Fitting a minibinder to hydroxyquinol 1,2-dioxygenase

How does a small helical protein grip a surface that is part oil and part charge? This site on hydroxyquinol 1,2-dioxygenase from Acinetobacter combines strands rich in nonpolar side chains with loops bearing lysines, serines and asparagines. A binder has to cover the former while replacing the water it strips from the latter. Every structure here is predicted, and each verdict on binding comes from assessing those models rather than from measurement.

The target sequence: MTAYTTKFGSLKDYEKGSIQIVQGEATNYAFSNVFEVAEHATAYDKIVVGLNQKYVIETVRAEGQSVWYTASHDEFVVVMDGEVRVDFLKLKSTVNVEIEGTQLAGELPDGTPMGYVVLKKGHQAILPAGSAYRFEANDPSVLLIQTIKGPLSLEKWSEICLK

The starting binder, 92 residues long: SDDKDFAKLMLKKQLFMLNNLLDIMQDMIQQINLQIDLIDEAIEEVDEDDEEEKEELEELRDDLKQQKKALEEVIADAEQEMERAQKALLLS

Predicted starting complex, target first:
């Protein structure tokens, strides 16, 4: 396995939307445009765009109503653009602790309503462990979600990282 | 009260997770700044009669500046919203 080696090329090699690996460490690089990644993705696909220690950062285009999600640990969301409603349920059953990251909570999660929040640009919310949550956006919106990598995390490095 | 203690705990968790996310956003801004510097140098070296290459570089720079501005605005808005929440909790 070859370790990452950062190489600064000429600007003729630079491509819009590409990611340059700085100093040979994957955790040191940044994605060129999280908004374009979200725009080009299927709504509610959770595309990994960054790493910070134990967390992955996923960009998401919110449009219409999502399925219900849950996790066995706290997650965090920030609205980067637009406006999203988040509904919460307090689940009656224990979330599967053997699955890290975001899980599907099912079409009709067995829980009691915990309320909702409406988040606009810069607004943020904890998505508490043991709750189920669902997004709804009337207009396309962009979210960053901080969570642990799991089965719903989409790593498309070759598609969003060009050479 | 128990409600205040719970609110303080949730706010502390929220601040912790926000700071982690801001680290990544600051890394993104740092990379954008490096790319803008490289583009500025390349623009100075473009042949004066190669308008197409110059326009492509300028468009790329403008895209990067727009992304940087959007990230900076979200950072500022998020920090302001967190400060408001902290102040509201102290006054409750």
């Amino acid at each position: 396995m070859t370790a990452y080696t950062t190489k600064f090329g000429s600007l003729k090699d630079y491509e819009k939307g590409s990611i340059q690996i700085v100093q040979g460490e994957a955790t040191n690089y940044a994605f060129s445009n999280v908004f374009e990644v979200a725009e080009h993705a299927t709504a509610y696909d959770k595309i990994v765009v960054g790493l910070n220690q134990k967390y992955v950062i996923e960009t998401v285009r919110a449009e219409g109503q999502s399925v219900w999600y849950t996790a066995s640990h706290d997650e965090f969301v920030v609205v980067m653009d637009g406006e999203v409603r988040v509904d919460f349920l307090k689940l009656k059953s224990t979330v599967n602790v053997e699955i890290e990251g975001t899980q599907l909570a099912g079409e009709l999660p067995d829980g009691t309503p915990m309320g909702y929040v409406v988040l606009k640009k810069g607004h943020q919310a904890i998505l508490p462990a043991g709750s189920a949550y669902r997004f709804e956006a009337n207009d396309p919106s962009v979210l960053l979600i901080q969570t642990i990598k799991g089965p719903l995390s989409l790593e498309k490095w070759s598609e969003i990282c060009l050479k | 009260s128990d409600d205040k203690d719970f609110a303080k705990l949730m706010l502390k968790k929220q601040l912790f997770m926000l700071n982690n996310l801001l680290d990544i956003m600051q890394d993104m801004i740092q990379q954008i700044n490096l790319q803008i510097d490289l583009i500025d140098e390349a623009i100075e070296e473009v042949d004066e009669d190669d308008e197409e290459e110059k326009e492509e570089l300028e468009e790329l720079r403008d895209d990067l500046k727009q992304q940087k501005k959007a990230l900076e605005e979200v950072i500022a808005d998020a920090e302001q919203e967190m400060e408001r929440a902290q102040k509201a909790l102290l006054l409750s």

The binder begins with Met17 and Leu21 of its first helix against target Phe76, while its second helix passes target Phe35 and Lys121. All mutations are in the binder, and each variant is compared with the parent sequence, the best design so far.

The first variant combines D27A, Q67E and A78L. Binder Asp27 has no steady partner, Gln67 touches target Asn33 and hydrogen-bonds to the Val34 backbone, and Ala78 sits by target Gly122 and Gln124. The set is predicted to boost binding and becomes the parent sequence. In a shifted pose, binder Leu78 reaches target Val78, binder Asn20 gains a hydrogen bond to target Asn52, and Ala27 stays free. Extra nonpolar burial may outweigh placing Glu67 near the like charge of target Glu36.

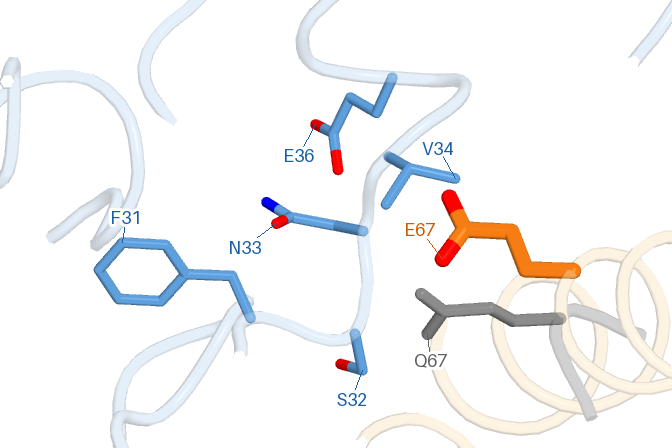
Q67E beside target Asn33, Val34 and Glu36, with the old side chain gray, the new one orange and the target's residues blue. In every panel, a dashed line is a polar contact in that particular model; the text goes by what most predictions agree on, which may be fewer bonds.

Next come I24N and L71F. Binder Ile24 rests on target Asn52 and Ile57, and Leu71 on target Phe35. This variant is far less likely to bind, by the model. Asn24 hydrogen-bonds to target Gln146 and Phe71 reaches target Val34, Met80 and Leu144, but the pose moves and binder Asn20 loses its bond to target Asn52. The new contacts apparently cannot repay the disturbed fit.

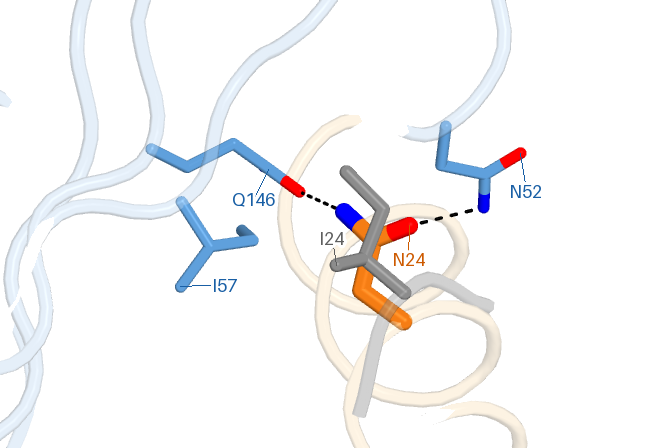
I24N near target Asn52, Ile57 and Gln146, with the old binder laid onto the new pose.

L18K, E45V and L78Y alter two leucines, which lie on target Phe76 and on target Val78 and Gln124, plus a glutamate with no lasting contact. Together they are predicted to be highly damaging. The model cannot place the binder with confidence, so any cause is conjecture, though a charge against phenylalanine and a bulky ring in leucine's space are both plausible.

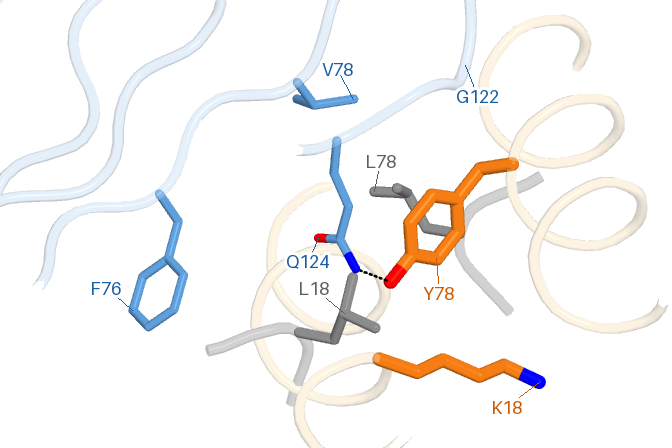
L78Y and L18K with target Phe76, Val78, Gly122 and Gln124.

Q14R and M28R introduce two arginines. Binder Gln14 hydrogen-bonds to target Gln124, and Met28 nestles against target Val34 and Val49. Predicted binding diminishes sharply. Arg14 only grazes the target, and Arg28 turns to target Phe31, bonding to its backbone as the pose shifts. The valines probably make a poor home for a charge.

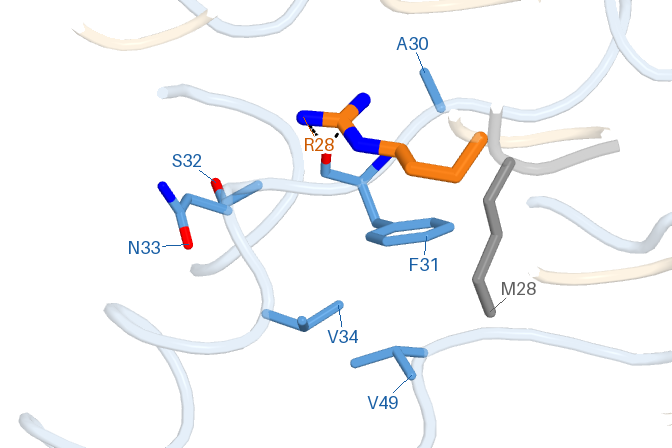
M28R among target Phe31, Val34 and Val49.

L38M and E56L change two binder residues that lack steady contacts. The pair is predicted to be tolerated, with no real gain, so the parent sequence stays. Met38 finds target Phe8 while Leu56 remains unengaged, suggesting that this added contact is worth little by itself.

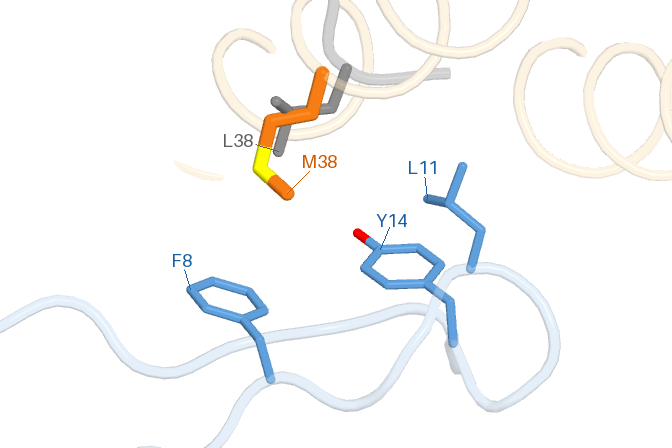
L38M near target Phe8, Leu11 and Tyr14.

In the variant with F16V and Q35E, binder Phe16 starts out against target Lys54 and Tyr55, and Gln35 has no regular partner. The design is predicted to bind better, and both mutations carry forward. Val16 merely brushes target Tyr55, but Glu35 hydrogen-bonds to target Ser18, including its backbone, and Ser32. As the pose adjusts, binder Leu38 meets target Phe8 and binder Glu67 forms a salt bridge with target Lys16. A carboxylate is a good acceptor for hydroxyl and backbone donors, which may explain the gain, although F16V could contribute.

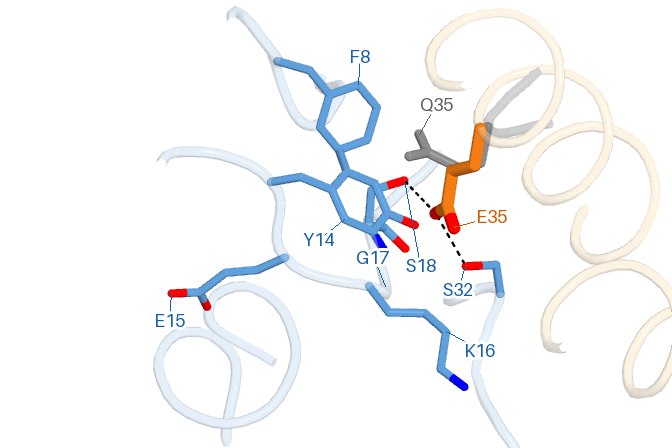
Q35E with target Lys16, Gly17, Ser18 and Ser32.

E52K, D63S and E83V remove three acids. Binder Asp63 makes slight contact with target Lys16, and the two glutamates have no steady partners. The combination is predicted to be advantageous and becomes the parent sequence. Ser63 hydrogen-bonds to target Lys16, while Lys52 and Val83 stay clear. That bond may help, as may carrying less negative charge near target Glu36, but the effects cannot be separated.

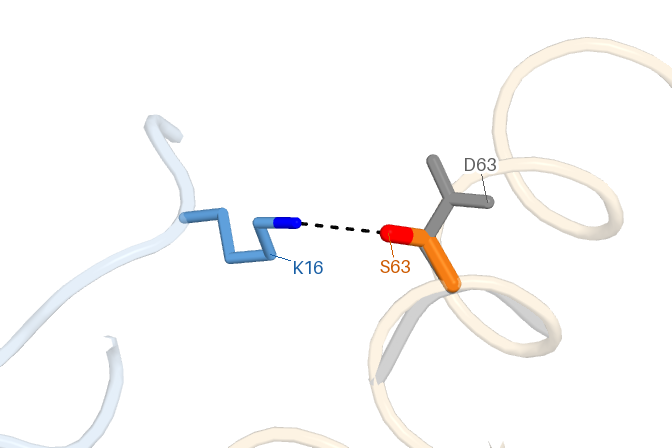
D63S beside target Lys16.

E53L, E67K and V74W all fall in the second helix. Binder Glu53 touches target Leu11, Glu67 pairs with target Lys16, and Val74 lies on target Met80 and Lys121. By the model, binding becomes much less likely. Leu53 makes only a glancing contact, Lys67 forfeits the salt bridge, and Trp74 extends to target Gly122. Binder Leu21, Met25 and Met28 each lose a nonpolar partner, so the large ring may be levering the first helix away.

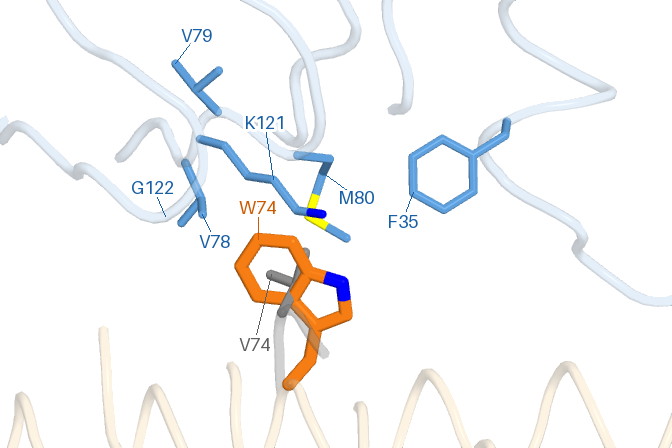
V74W with target Met80, Lys121 and Gly122.

Another variant carries M10R, A27E and E53I. Binder Met10 covers target Ile126, Ala27 skims target Gln20, Val22 and Ala30, and Glu53 touches target Leu11. It is predicted to bind far worse. Arg10 disengages, Ile53 leaves target Leu11, and Glu27 reaches target Thr6 and Phe8. The pose moves, parting binder Leu21 from target Ile57, so peripheral contacts seem to come at the expense of central ones.

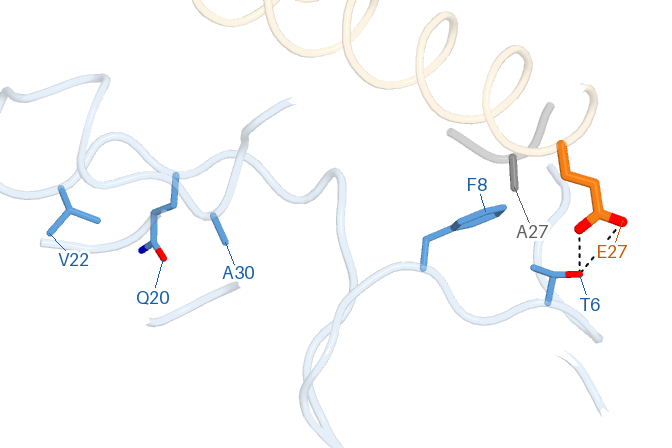
A27E among target Thr6, Phe8, Gln20, Val22 and Ala30.

L18F, N20Q and L60W each enlarge a side chain. Binder Leu18 touches target Phe76, Asn20 hydrogen-bonds to target Asn52 and Gln146, and Leu60 lies along target Tyr14 and Lys16. The trio is predicted to diminish binding greatly. Both new rings keep the old partners, and Trp60 adds target Leu11, but Gln20 only rests on target Tyr55. Its extra methylene may carry the amide out of bonding position.

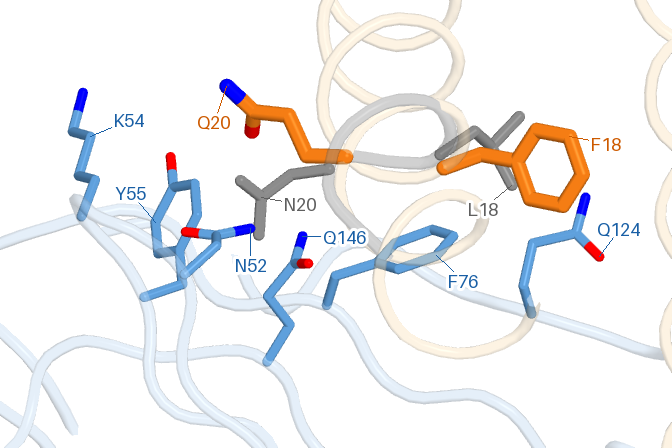
N20Q and L18F with target Asn52, Tyr55, Phe76 and Gln146.

N20G, L38M and L57K revisit that asparagine, along with the binder leucines on target Phe8 and Leu11, respectively. The model rates binding as far less likely. Gly20 cannot supply the side-chain hydrogen bonds, Met38 moves to target Tyr14, and Lys57 lets go of target Leu11. Since L38M was tolerated in an earlier parent sequence, suspicion falls on the other two, and glycine also tends to weaken helices.

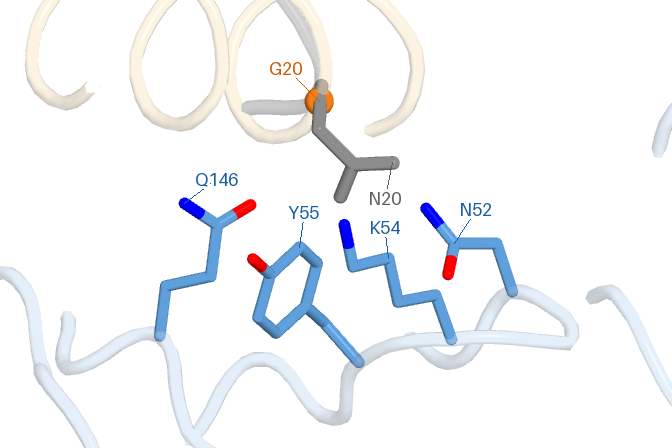
N20G near target Asn52, Tyr55 and Gln146.

N20L, E53D and E67D swap the same hydrogen-bonding asparagine and shorten the glutamates on target Leu11 and Lys16. The predicted effect is severely damaging. Asp67 keeps the salt bridge, but Asp53 loses contact and Leu20 retains only target Tyr55. Leucine resembles asparagine in size, so the missing amide is a likely cause, perhaps compounded by aspartate's poor fit in helices.

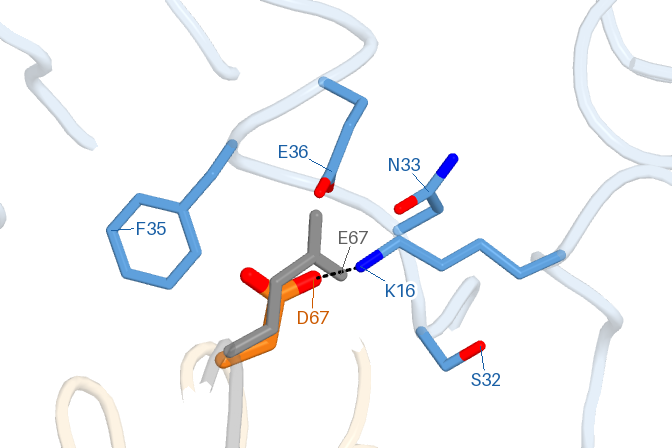
E67D with target Lys16, Phe35 and Glu36.

Now consider M17L, Q30A and E67W. Binder Met17 spans target Tyr55, Asp74, Glu75, Phe76 and Gln146, Gln30 scarcely reaches target Gln20, and Glu67 pairs with target Lys16. This design is expected to bind much worse. In a shifted pose, Leu17 drops target Asp74 and Glu75, Ala30 is free, and Trp67 spreads over target Phe31, Ser32, Asn33 and Phe35. Losing methionine's reach and the salt bridge could both matter.

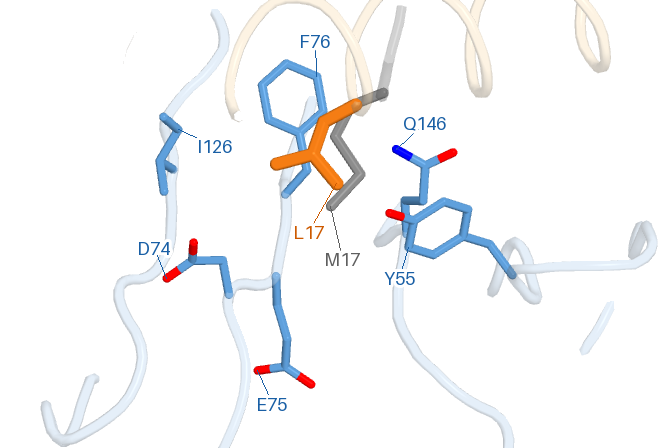
M17L among target Tyr55, Asp74, Glu75, Phe76 and Gln146.

M28F, E56M and E67W replace binder residues that sit, in turn, on target Val34 and Val49, on Leu11, and against Lys16. Predicted binding falls steeply. No reliable pose emerges, so contacts offer no explanation, though two new rings may be more than the interface can hold.

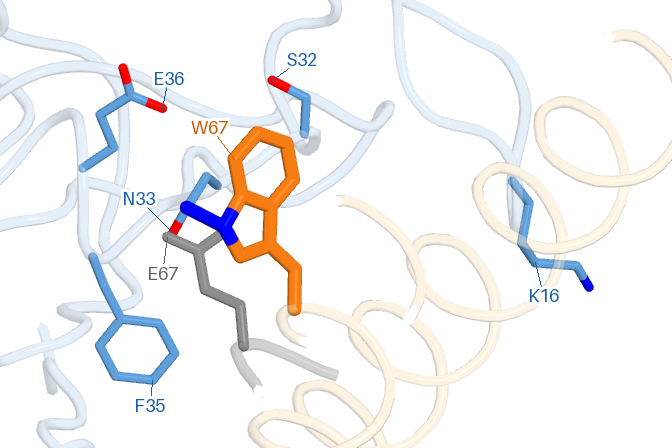
E67W with target Lys16, Asn33, Phe35 and Glu36.

With L38D, L64F and E67G, the binder changes its leucine on target Phe8 and the leucine and glutamate that flank target Lys16. The variant is predicted to bind far worse. Asp38 disengages, while Phe64 and Gly67 retain only faint contacts, and binder Glu35 loses its bond to target Ser32. The grip on these loops appears to loosen as a whole.

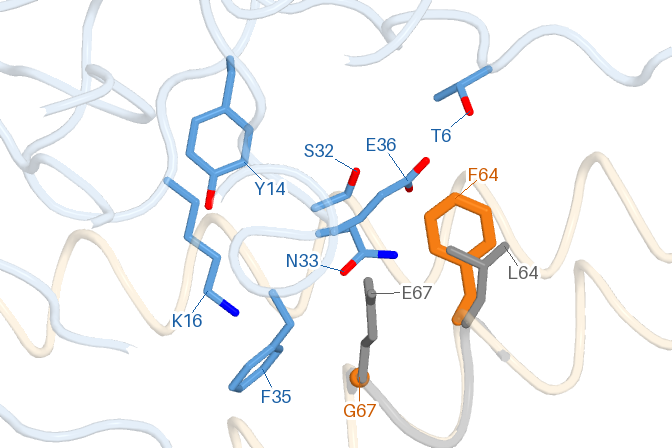
E67G and L64F near target Lys16, Ser32, Asn33 and Phe35.

K13R is tried alongside I24N and L71F. Binder Lys13 forms a salt bridge with target Asp74, Ile24 rests on target Asn52 and Ile57, and Leu71 on target Phe35. These are predicted to diminish binding, though less drastically than the earlier pair. Arg13 keeps the bridge, Asn24 keeps its neighbours, and Phe71 adds target Val34 and Met80, while binder Glu35 loses its bond to the target Ser18 backbone. A polar amide against isoleucine may again be costly. The parent sequence has changed since then, so arginine cannot be credited with the milder loss.

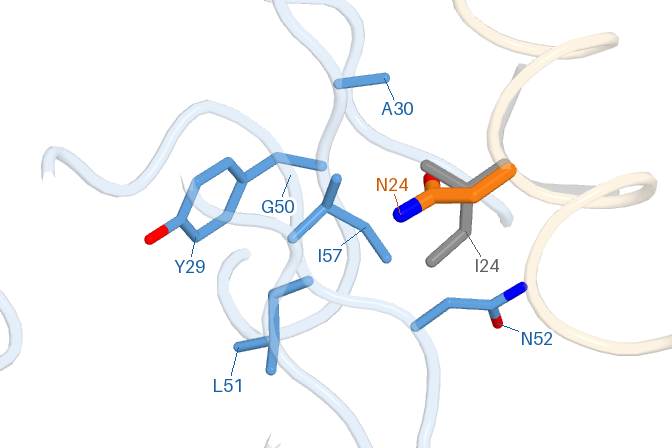
I24N beside target Asn52 and Ile57.

The best design overall carries F16V, D27A, Q35E, E52K, D63S, Q67E, A78L and E83V. It has a confidently modelled interface and is predicted to bind far better than the start.

Its sequence: SDDKDFAKLMLKKQLVMLNNLLDIMQAMIQQINLEIDLIDEAIEEVDEDDEKEKEELEELRDSLKQEKKALEEVIADLEQEMVRAQKALLLS

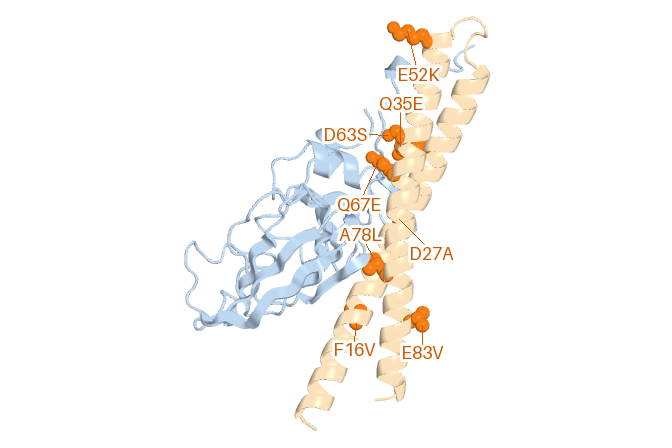
The final complex, with the target pale blue, the binder pale orange and side chains that differ from the start as orange spheres.

Because mutations came in groups, what this target wants is an inference. The predictions favor a core of flexible or branched nonpolar side chains: binder Met17, Leu18 and Leu21 around target Phe76, Ile24 on target Ile57, Met25 and Val74 on target Met80, Met28 on target Val34 and Val49, Leu71 on target Phe35, and Leu78 on target Val78.

Around that core, they favor well-matched polar groups: binder Asn20 for target Asn52 and Gln146, Glu35 for target Ser18 and Ser32, Ser63 and Glu67 for target Lys16, and Lys13 and Glu73 for target Asp74 and Lys121, respectively. They argue against putting charges on nonpolar patches, adding aromatic bulk to the core, introducing glycine into the helices, and replacing binder Asn20.